# Designing an antibody against a DUF503 domain-containing protein

Target, a DUF503 domain-containing protein from Thermotogales: MITVFVGVLHIKFRLFGVKSLKDKRSVIKNLISRISKDYNVSIIETDSTNSKNWASIGVAMVGKDRNHIDRIFDKIVDFVEYRMGLSVIDEEREVF

Starting antibody Fv, with each chain numbered sequentially: VH: QVQLVQSGAEVKKPGASVKVSCKASGYTFTRHAISWVRQAPGQGLEWMGVINARGYTEYAQKLQGRVTMTTDTSTSTAYMELRSLRSDDTAVYYCARYGKGSLDVWGQGTTVTVSS VL: DIQMTQSPSSLSASVGDRVTITCRASEDIDLLLSWYQQKPGKAPKLLIYAANTLHTGVPSRFSGSGSGTDFTLTISSLQPEDFATYYCQQFYGSDTFGQGTKLEIK

Predicted complex (target, then binder):
């Protein structure tokens, strides 16, 4: 029997220094692009609001190992916080 | 089960400081920021600020300069220290975690009384 | 900071009544609003998040609506346990609360 896990990660974070929704879209586009380049994941912006101060992303991946999925998600969260300078407020994850 | 348990009631004199603790259990502490909210007797809720486990803090403008929030990830505990206490700082102080973009789990509250 | 103004400040109602409480934001906060219930001597409890999404375990007689600046919490048929103070909170920035609405027995 082949076991395949699906991981889902949802991160909400604050934005600082964003002056317009155009600026927000640029930041989020860059974030998504950089994560997609480094990781084999499906990723979208999930925030439907017009807030300049908040954004969220949803991430999905498949894997053979729950711990591998968790490690990749940890790296993505660290990237958002430390490399992009965005402050993670709320993170939800599940592995199926 | 997800739970926030706060330290006990405190009685302080004006000019002193108070440090309230908030111990989290039942979830991965680093995945949810902690907010502090206070409520003076007979009054509404007042947001004091937020801290995440990675060092981000944001304080309400009214309290900037008098409040410090910290965390200790090894004990899954958040702390709020309020300095230069005044009688109008008498309140119940709550910690609450951010979840689902809101404050989904609350501590039981800590009564701080500031009187001469 | 964004001001949140609740109306009414207090109201009296009977078991079985439909009750509507409103919250108005001083600027557009989209759907970034939550509703809480607080009973005397207790911590607040989350009822509604994202303006209209019912939190787990909250009875279906509670509902939220609105977006932008005007928001409504509705209790379709009051029960004895619903007499409490209700707060809205915005999450657009600095996360301020409304001043509260006290719901009392008539």
């Amino acid at each position: 029997m082949i076991t395949v896990f699906v991981g889902v990660l949802h991160i909400k974070f604050r934005l600082f220094g964003v002056k317009s929704l155009k600026d927000k879209r640029s930041v989020i586009k860059n974030l998504i692009s950089r994560i997609s380049k480094d990781y084999n994941v499906s990723i979208i912006e999930t925030d439907s609001t017009n807030s300049k101060n908040w954004a969220s992303i949803g991430v999905a991946m498949v894997g053979k190992d729950r711990n591998h999925i968790d490690r990749i998600f940890d790296k993505i969260v660290d990237f958002v916080e430390y490399r992009m300078g965005l402050s993670v407020i709320d993170e939800e994850r599940e592995v199926f | 089960q997800v739970q926030l348990v706060q330290s006990g009631a405190e009685v302080k004199k004006p000019g002193a400081s108070v440090k309230v603790s908030c111990k989290a259990s039942g979830y991965t502490f680093t995945r949810h920021a902690i907010s502090w909210v206070r409520q003076a007797p007979g009054q509404g809720l007042e947001w004091m600020g937020v801290i995440n486990a990675r060092g981000y803090t944001e304080y309400a403008q009214k309290l900037q300069g008098r409040v410090t929030m910290t965390t200790d990830t090894s004990t899954s505990t958040a702390y709020m220290e309020l300095r230069s206490l005044r009688s109008d700082d008498t309140a119940v102080y709550y910690c609450a975690r951010y979840g689902k973009g809101s404050l989904d789990v609350w501590g039981q509250g800590t009564t701080v009384t500031v009187s001469s | 900071d964004i001001q949140m103004t609740q109306s009414p400040s207090s109201l009296s109602a009977s078991v079985g009544d439909r009750v509507t409480i409103t919250c108005r934001a001083s600027e557009d906060i989209d759907l970034l609003l939550s509703w809480y219930q607080q009973k005397p001597g207790k911590a607040p409890k989350l009822l509604i998040y994202a303006a209209n999404t019912l939190h787990t375990g909250v009875p279906s007689r509670f509902s939220g609506s609105g977006s932008g600046t005007d928001f409504t919490l509705t209790i379709s048929s009051l029960q004895p346990e619903d007499f409490a103070t209700y707060y809205c909170q915005q999450f657009y920035g600095s996360d301020t609360f409304g001043q509260g609405t006290k719901l009392e027995i008539k």

All structures and binding changes here come from a computational model of the interface, not from measurement.

## Variant 1

Suppose the starting design acquires light-chain Y92→F and G93→D: which way would predicted binding move? Upward, most likely.

Y92 lay against target S51 and made a backbone hydrogen bond to N53. F92 loses that bond but rests against both N50 and S51, so this target loop seems not to need the hydroxyl. D93 only grazes target N53. Elsewhere, heavy-chain R54 gains a salt bridge to target E91, while heavy-chain Y56 loses its hydrogen bond to target R14. Neither change can be credited alone, and both carry forward.

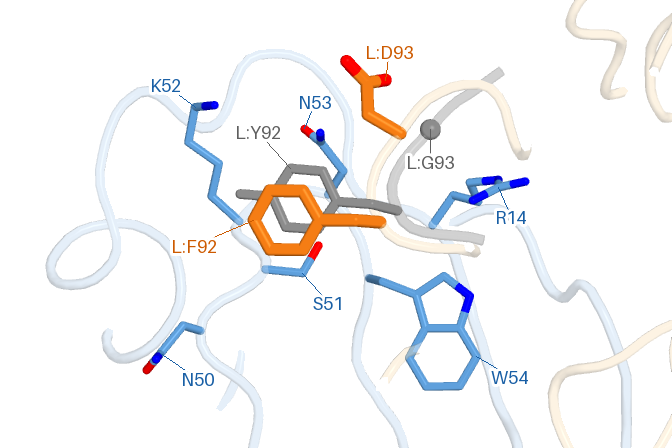
Light-chain Y92→F and G93→D near target N50, S51 and N53, with old side chains gray, new ones orange and target residues blue. These views use one predicted model apiece and draw its polar contacts as dashes; only those that persist from model to model count as bonds in the text.

## Variant 2

Do heavy-chain R31→P and light-chain D95→S damage binding? They do; predicted binding suffers badly.

R31 held target E91 through a salt bridge and a backbone hydrogen bond, and D95 paired with target R14. Proline has neither a charge nor a backbone NH, and serine is neutral, which may explain why the antibody docks differently. P31 ends up against target Y82, and S95 has no steady partner.

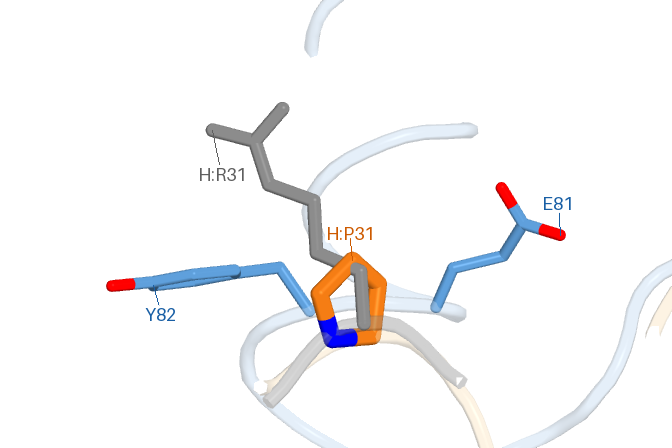
Heavy-chain R31→P near target E81 and Y82.

## Variant 3

How is binding affected by heavy-chain H32→Y and G101→K? Negatively, the prediction says.

H32 skimmed the target's I89–E92 strand, but Y32 makes no lasting contact. K101 leans on target I89, replacing glycine's backbone hydrogen bond to D90. The antibody slides toward target F16, and heavy-chain R31 loses its backbone bond to E91. Perhaps these larger side chains crowd the strand.

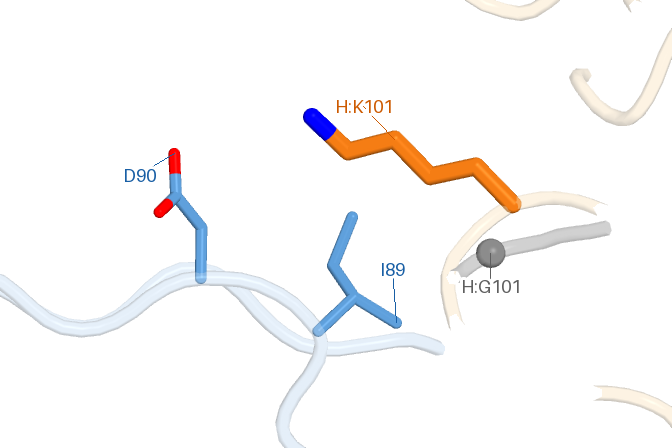
Heavy-chain G101→K beside target I89 and D90.

## Variant 4

Does binding rise after heavy-chain Y56→I and light-chain D95→E? No, it is predicted to fall steeply.

Y56 spread across target R14, S87 and I89, whereas I56 meets only F16 in a shifted pose. E95 preserves the salt bridge to target R14, so suspicion falls more on the lost ring, whose flat face a branched side chain cannot reproduce.

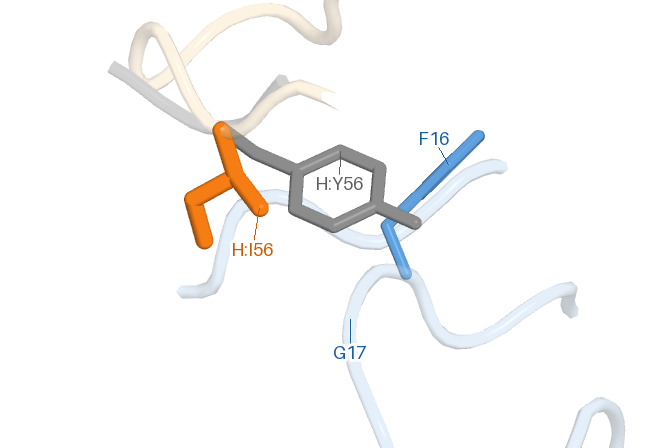
Heavy-chain Y56→I near target F16 and G17.

## Variant 5

If we make heavy-chain N52→P and light-chain D30→V, do we lose affinity? Yes, predicted affinity falls sharply.

N52 hydrogen-bonded to target E81 and the backbone of V88, while D30 touched target T49 and bonded to the backbone of N50. Neither new side chain can form hydrogen bonds, a plausible cause. The model cannot place this variant reliably, so its contacts are unknown.

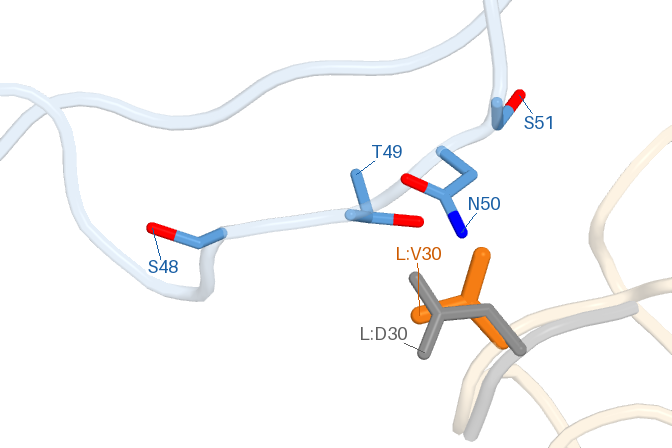
Light-chain D30→V overlaid on the earlier pose, near target T49 and N50.

## Variant 6

Is the variant with heavy-chain V50→N and Y98→G predicted to strengthen or weaken binding? To weaken it greatly.

Y98 covered target I89, and glycine has no side chain to do so. Position 50, once brushing target R14 and I89, now meets F16 as the antibody shifts, and heavy-chain R31 loses its backbone bond to target E91. Removing nonpolar surface around I89 probably loosens the fit.

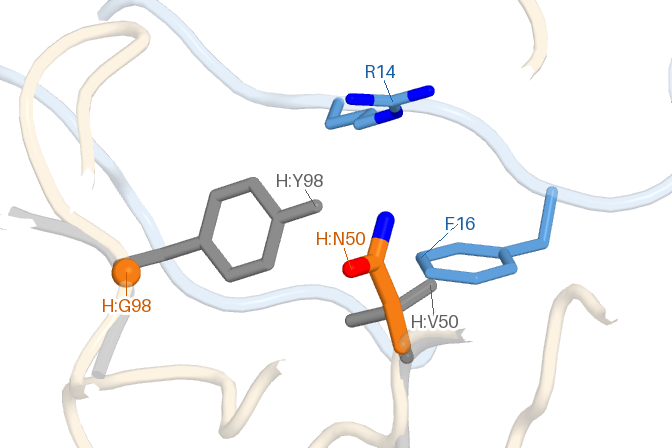
Heavy-chain V50→N and Y98→G near target R14 and F16.

## Variant 7

Imagine the best design so far with heavy-chain R31→W and R54→Y: where would predicted binding go? Downward, most likely.

Both arginines formed salt bridges with target E91. In the new binding mode, W31 lies against target Y82, while Y54 bonds to that residue's backbone and touches G85. Neutral rings seem a poor substitute for positive charge on this acidic surface.

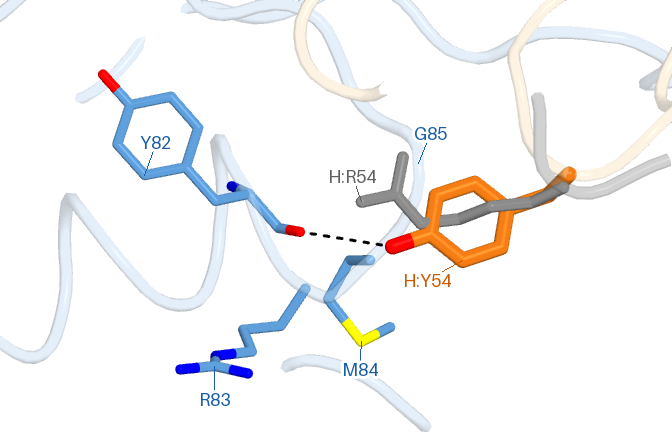
Heavy-chain R54→Y near target Y82 and G85.

## Variant 8

Do heavy-chain Y98→A and light-chain F91→Y harm binding? They do, severely, according to the model.

Alanine scarcely reaches target I89, which Y98 covered, and Y91 only skims target W54, much as F91 did. The pose shifts, and heavy-chain G101 loses its bond to target D90. As in variant 6, shrinking position 98 looks like the main cost, though it is not tested alone.

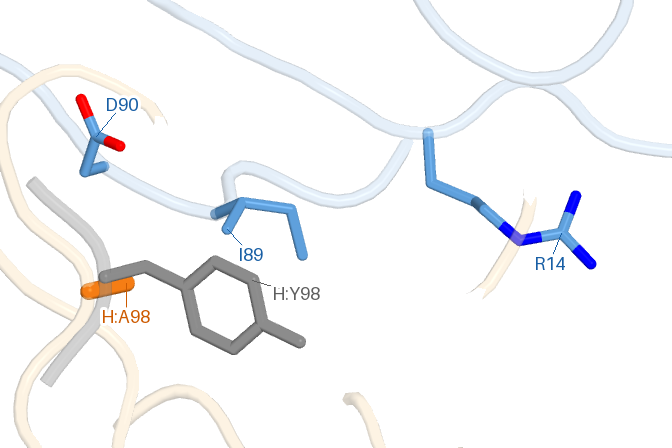
Heavy-chain Y98→A near target R14, I89 and D90.

## Variant 9

What happens to binding with heavy-chain G99→N and light-chain D30→S? It is predicted to drop a long way.

G99 sat lightly by target D90 and E92, and D30 engaged target T49 and N50. The antibody now settles differently, leaving N99 without a regular partner and S30 just grazing target V27. Losing the aspartate may matter, but the contacts cannot separate the two changes.

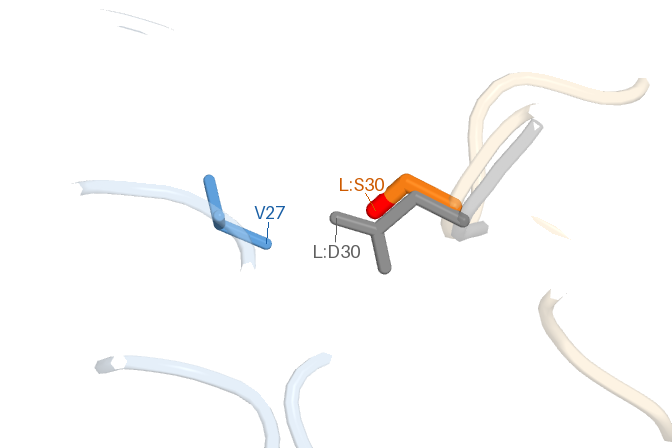
Light-chain D30→S near target V27.

## Variant 10

Does binding increase after heavy-chain R31→F and Y98→R? No, the model expects a large decrease.

F31 keeps none of arginine's hold on target E91, and R98 leaves target I89 to lie against Y82 and bond to its backbone. Proline, tryptophan and phenylalanine at 31 have each accompanied a different binding mode, suggesting that R31 helps position the antibody.

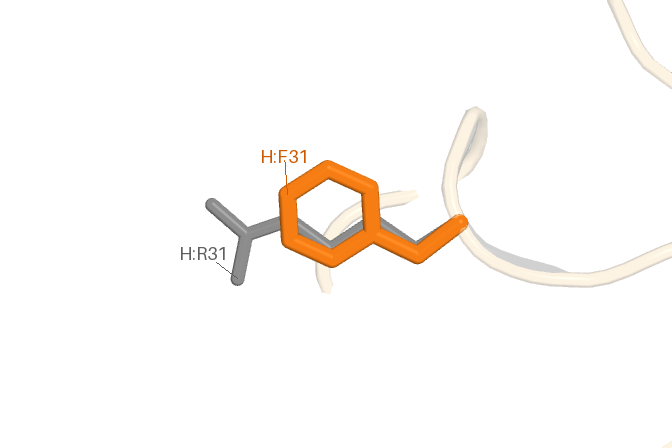
Heavy-chain R31→F, with no target residue close enough to draw.

## Variant 11

If we make light-chain F91→Q and D95→F, do we lose affinity? No, we are predicted to gain it.

F91 only brushed target R14 and W54, whereas Q91 makes a backbone hydrogen bond to W54. F95 gives up the salt bridge to R14 and instead lies against both residues. Aromatic rings pair well with arginine and tryptophan, which may repay the lost charge. Light-chain L32 also gains contact with target T49. Both changes join the best design so far.

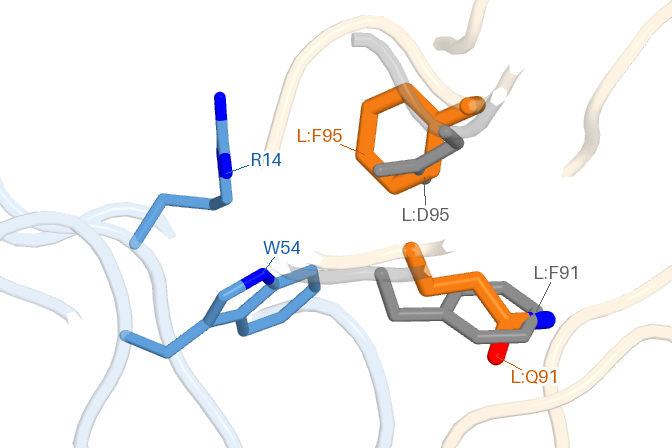
Light-chain D95→F and F91→Q beside target R14 and W54.

## Variant 12

Should heavy-chain Y98→H and G101→P strengthen or weaken binding? They are predicted to weaken it markedly.

No dependable pose emerges, so any explanation is tentative. Histidine offers target I89 a smaller, more polar ring than tyrosine, and proline constrains the backbone where G101 bonded to target D90.

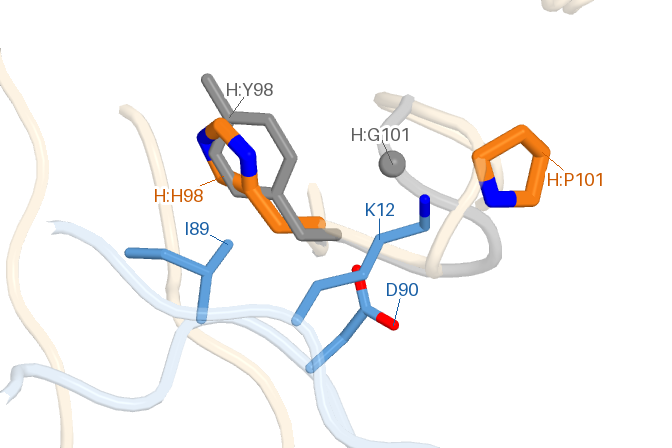
Heavy-chain G101→P and Y98→H overlaid on the earlier pose, near target K12, I89 and D90.

## Variant 13

Were the best design so far to acquire heavy-chain E58→W and light-chain F95→D, which way would predicted binding move? Downward, most likely.

W58 still touches target R14 but cannot form glutamate's salt bridge. D95 does not recover its earlier bridge to R14 and hardly reaches target W54, where the phenyl ring lay. New backbone bonds to target E92 and S51 apparently fail to compensate. The placement of acid and ring around R14 seems to matter.

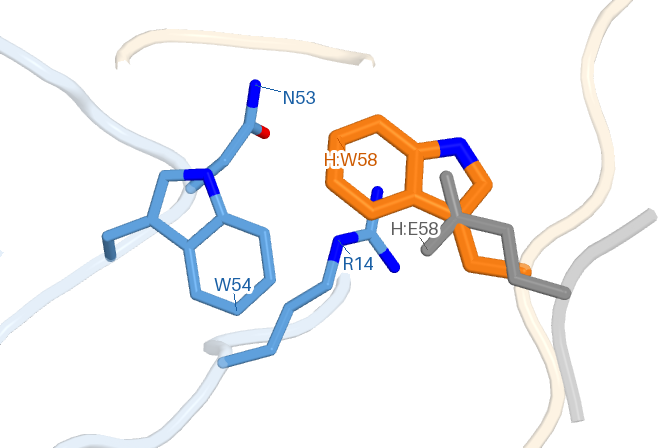
Heavy-chain E58→W near target R14, N53 and W54.

## Variant 14

Do light-chain F92→L and F95→K impair binding? They do; the predicted loss is large.

The changes remove the rings lying against target N50 and S51 and against target R14 and W54. Lysine may also be repelled by R14, but the variant's position is too uncertain to show this.

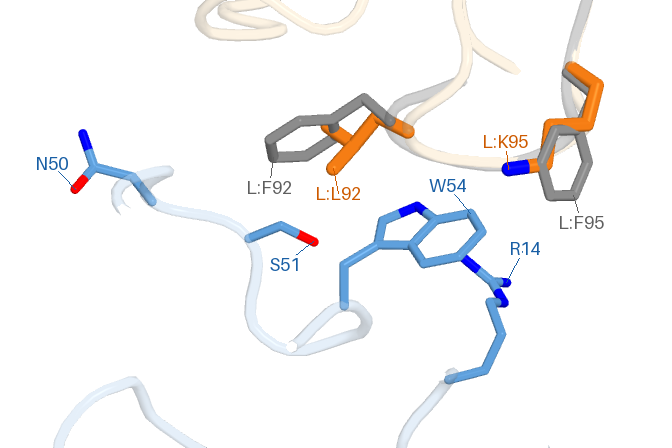
Light-chain F92→L and F95→K overlaid on the earlier pose, near target R14, N50, S51 and W54.

## Variant 15

How does binding respond to heavy-chain A33→V and G99→S? Very negatively, in the model.

A33 nestled against target I89, joined to it backbone to backbone. Such a close approach may leave no room for valine's branch. The antibody adopts another pose, with V33 on target F16 and S99 lacking even glycine's light contact with target D90 and E92.

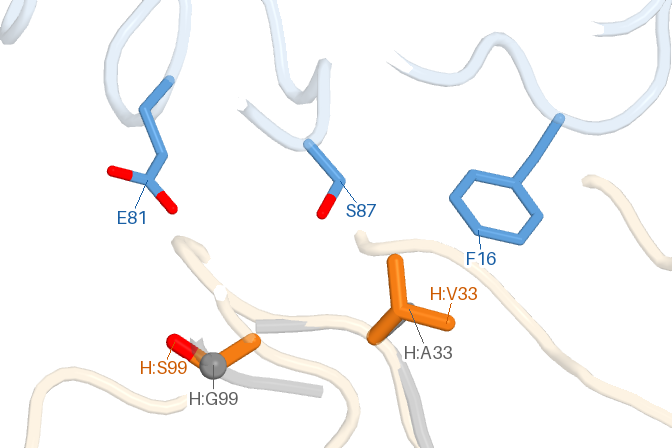
Heavy-chain A33→V and G99→S near target F16, E81 and S87.

## Variant 16

Does binding rise after heavy-chain Y56→W and light-chain Q91→L? No, it is predicted to fall heavily.

Y56 touched target F16, S87 and I89, but W56 retains only F16 in a different binding mode. L91 loses the backbone bond to target W54 and merely skims it and R14. Either change could be responsible.

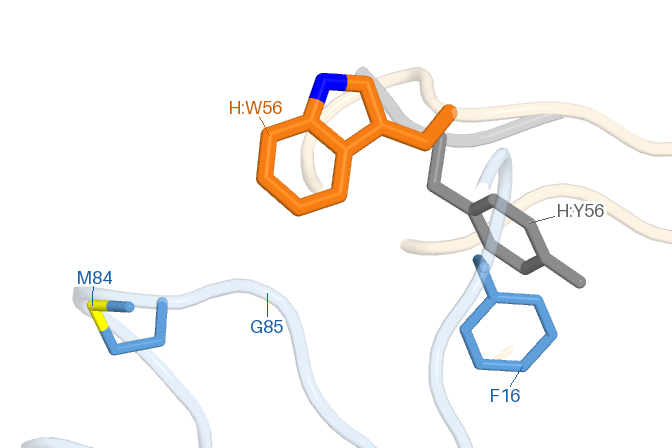
Heavy-chain Y56→W near target F16, M84 and G85.

## Variant 17

If we make heavy-chain Y56→W and G99→R, do we lose affinity? No, the prediction is a gain.

W56 now spans target R14, W54, S87 and I89, and R99 forms a salt bridge with target E92, which glycine only grazed. Heavy-chain H32 and Y98 gain hydrogen bonds to target D90 and K12 respectively, although heavy-chain G101 lets go of D90 and light-chain F95 of R14.

Tryptophan can evidently fit at 56, which casts suspicion on light-chain Q91→L in variant 16. Arginine's length and charge may supply what asparagine and serine lacked at 99. Both changes are kept.

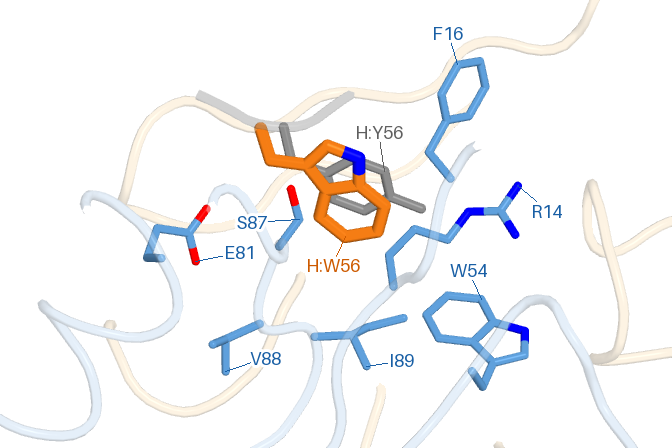
Heavy-chain Y56→W among target R14, W54, S87 and I89.

## Variant 18

Is the variant with heavy-chain H32→Q and R99→K predicted to strengthen or weaken binding? Neither; predicted binding stays about the same.

Q32 keeps histidine's hydrogen bond to target D90 and adds one to the backbone of E91. K99 still lies against target E92 but loses the salt bridge. The gain and loss may cancel, and neither change is adopted.

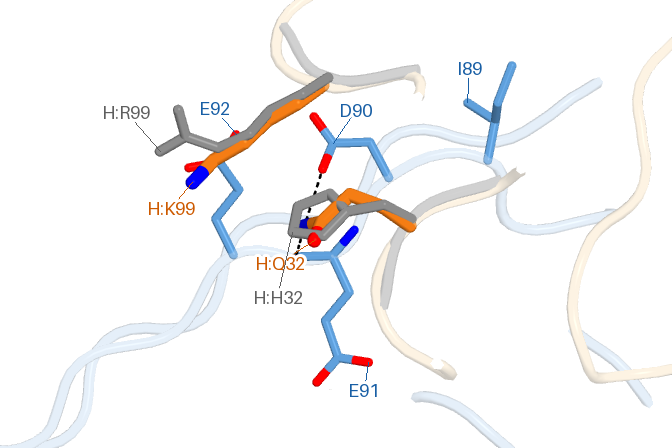
Heavy-chain H32→Q and R99→K along target I89, D90, E91 and E92.

## What the predictions favor

The best design overall is variant 17, carrying light-chain F91→Q, Y92→F, G93→D and D95→F with heavy-chain Y56→W and G99→R. It is predicted to bind far better than the start, through a confidently modelled interface.

Its sequence: VH: QVQLVQSGAEVKKPGASVKVSCKASGYTFTRHAISWVRQAPGQGLEWMGVINARGWTEYAQKLQGRVTMTTDTSTSTAYMELRSLRSDDTAVYYCARYRKGSLDVWGQGTTVTVSS VL: DIQMTQSPSSLSASVGDRVTITCRASEDIDLLLSWYQQKPGKAPKLLIYAANTLHTGVPSRFSGSGSGTDFTLTISSLQPEDFATYYCQQQFDSFTFGQGTKLEIK

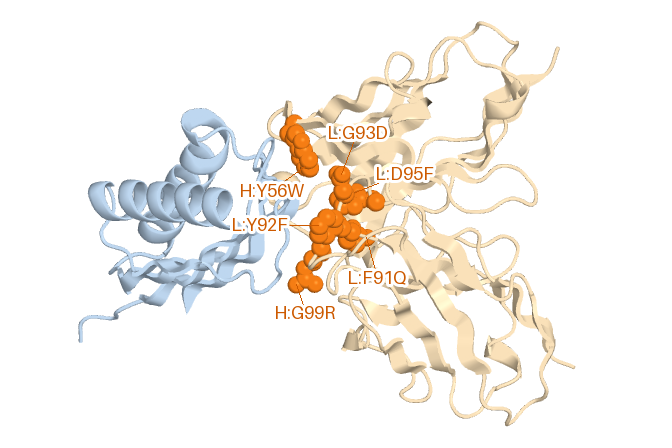
The whole final complex, with the target pale blue, the antibody pale orange and side chains that differ from the start as orange spheres.

The predictions favor a heavy chain that grips the target's I89–E92 strand. That means a small A33 and an aromatic Y98 against I89, a hydrogen-bonding side chain at 32 for D90, and long, positive side chains at 31 and 99 for E91 and E92. At the target's neighboring helix, heavy-chain R54 pairs with D78 and N52 bonds to E81.

Around target R14 and W54, they favor aromatic rings at heavy-chain 56 and light-chain 95, with heavy-chain E58 supplying the negative charge and glutamine retained at light-chain 91. Light-chain D30, L32 and F92 cover the target loop running from T49 to N53.

Avoid replacing heavy-chain R31 or Y98, enlarging A33, putting proline at 52 or 101, or removing the ring at 56. On the light chain, avoid losing D30 or placing lysine at 95 near target R14. Because every variant combines two changes, these preferences for individual positions remain inferences.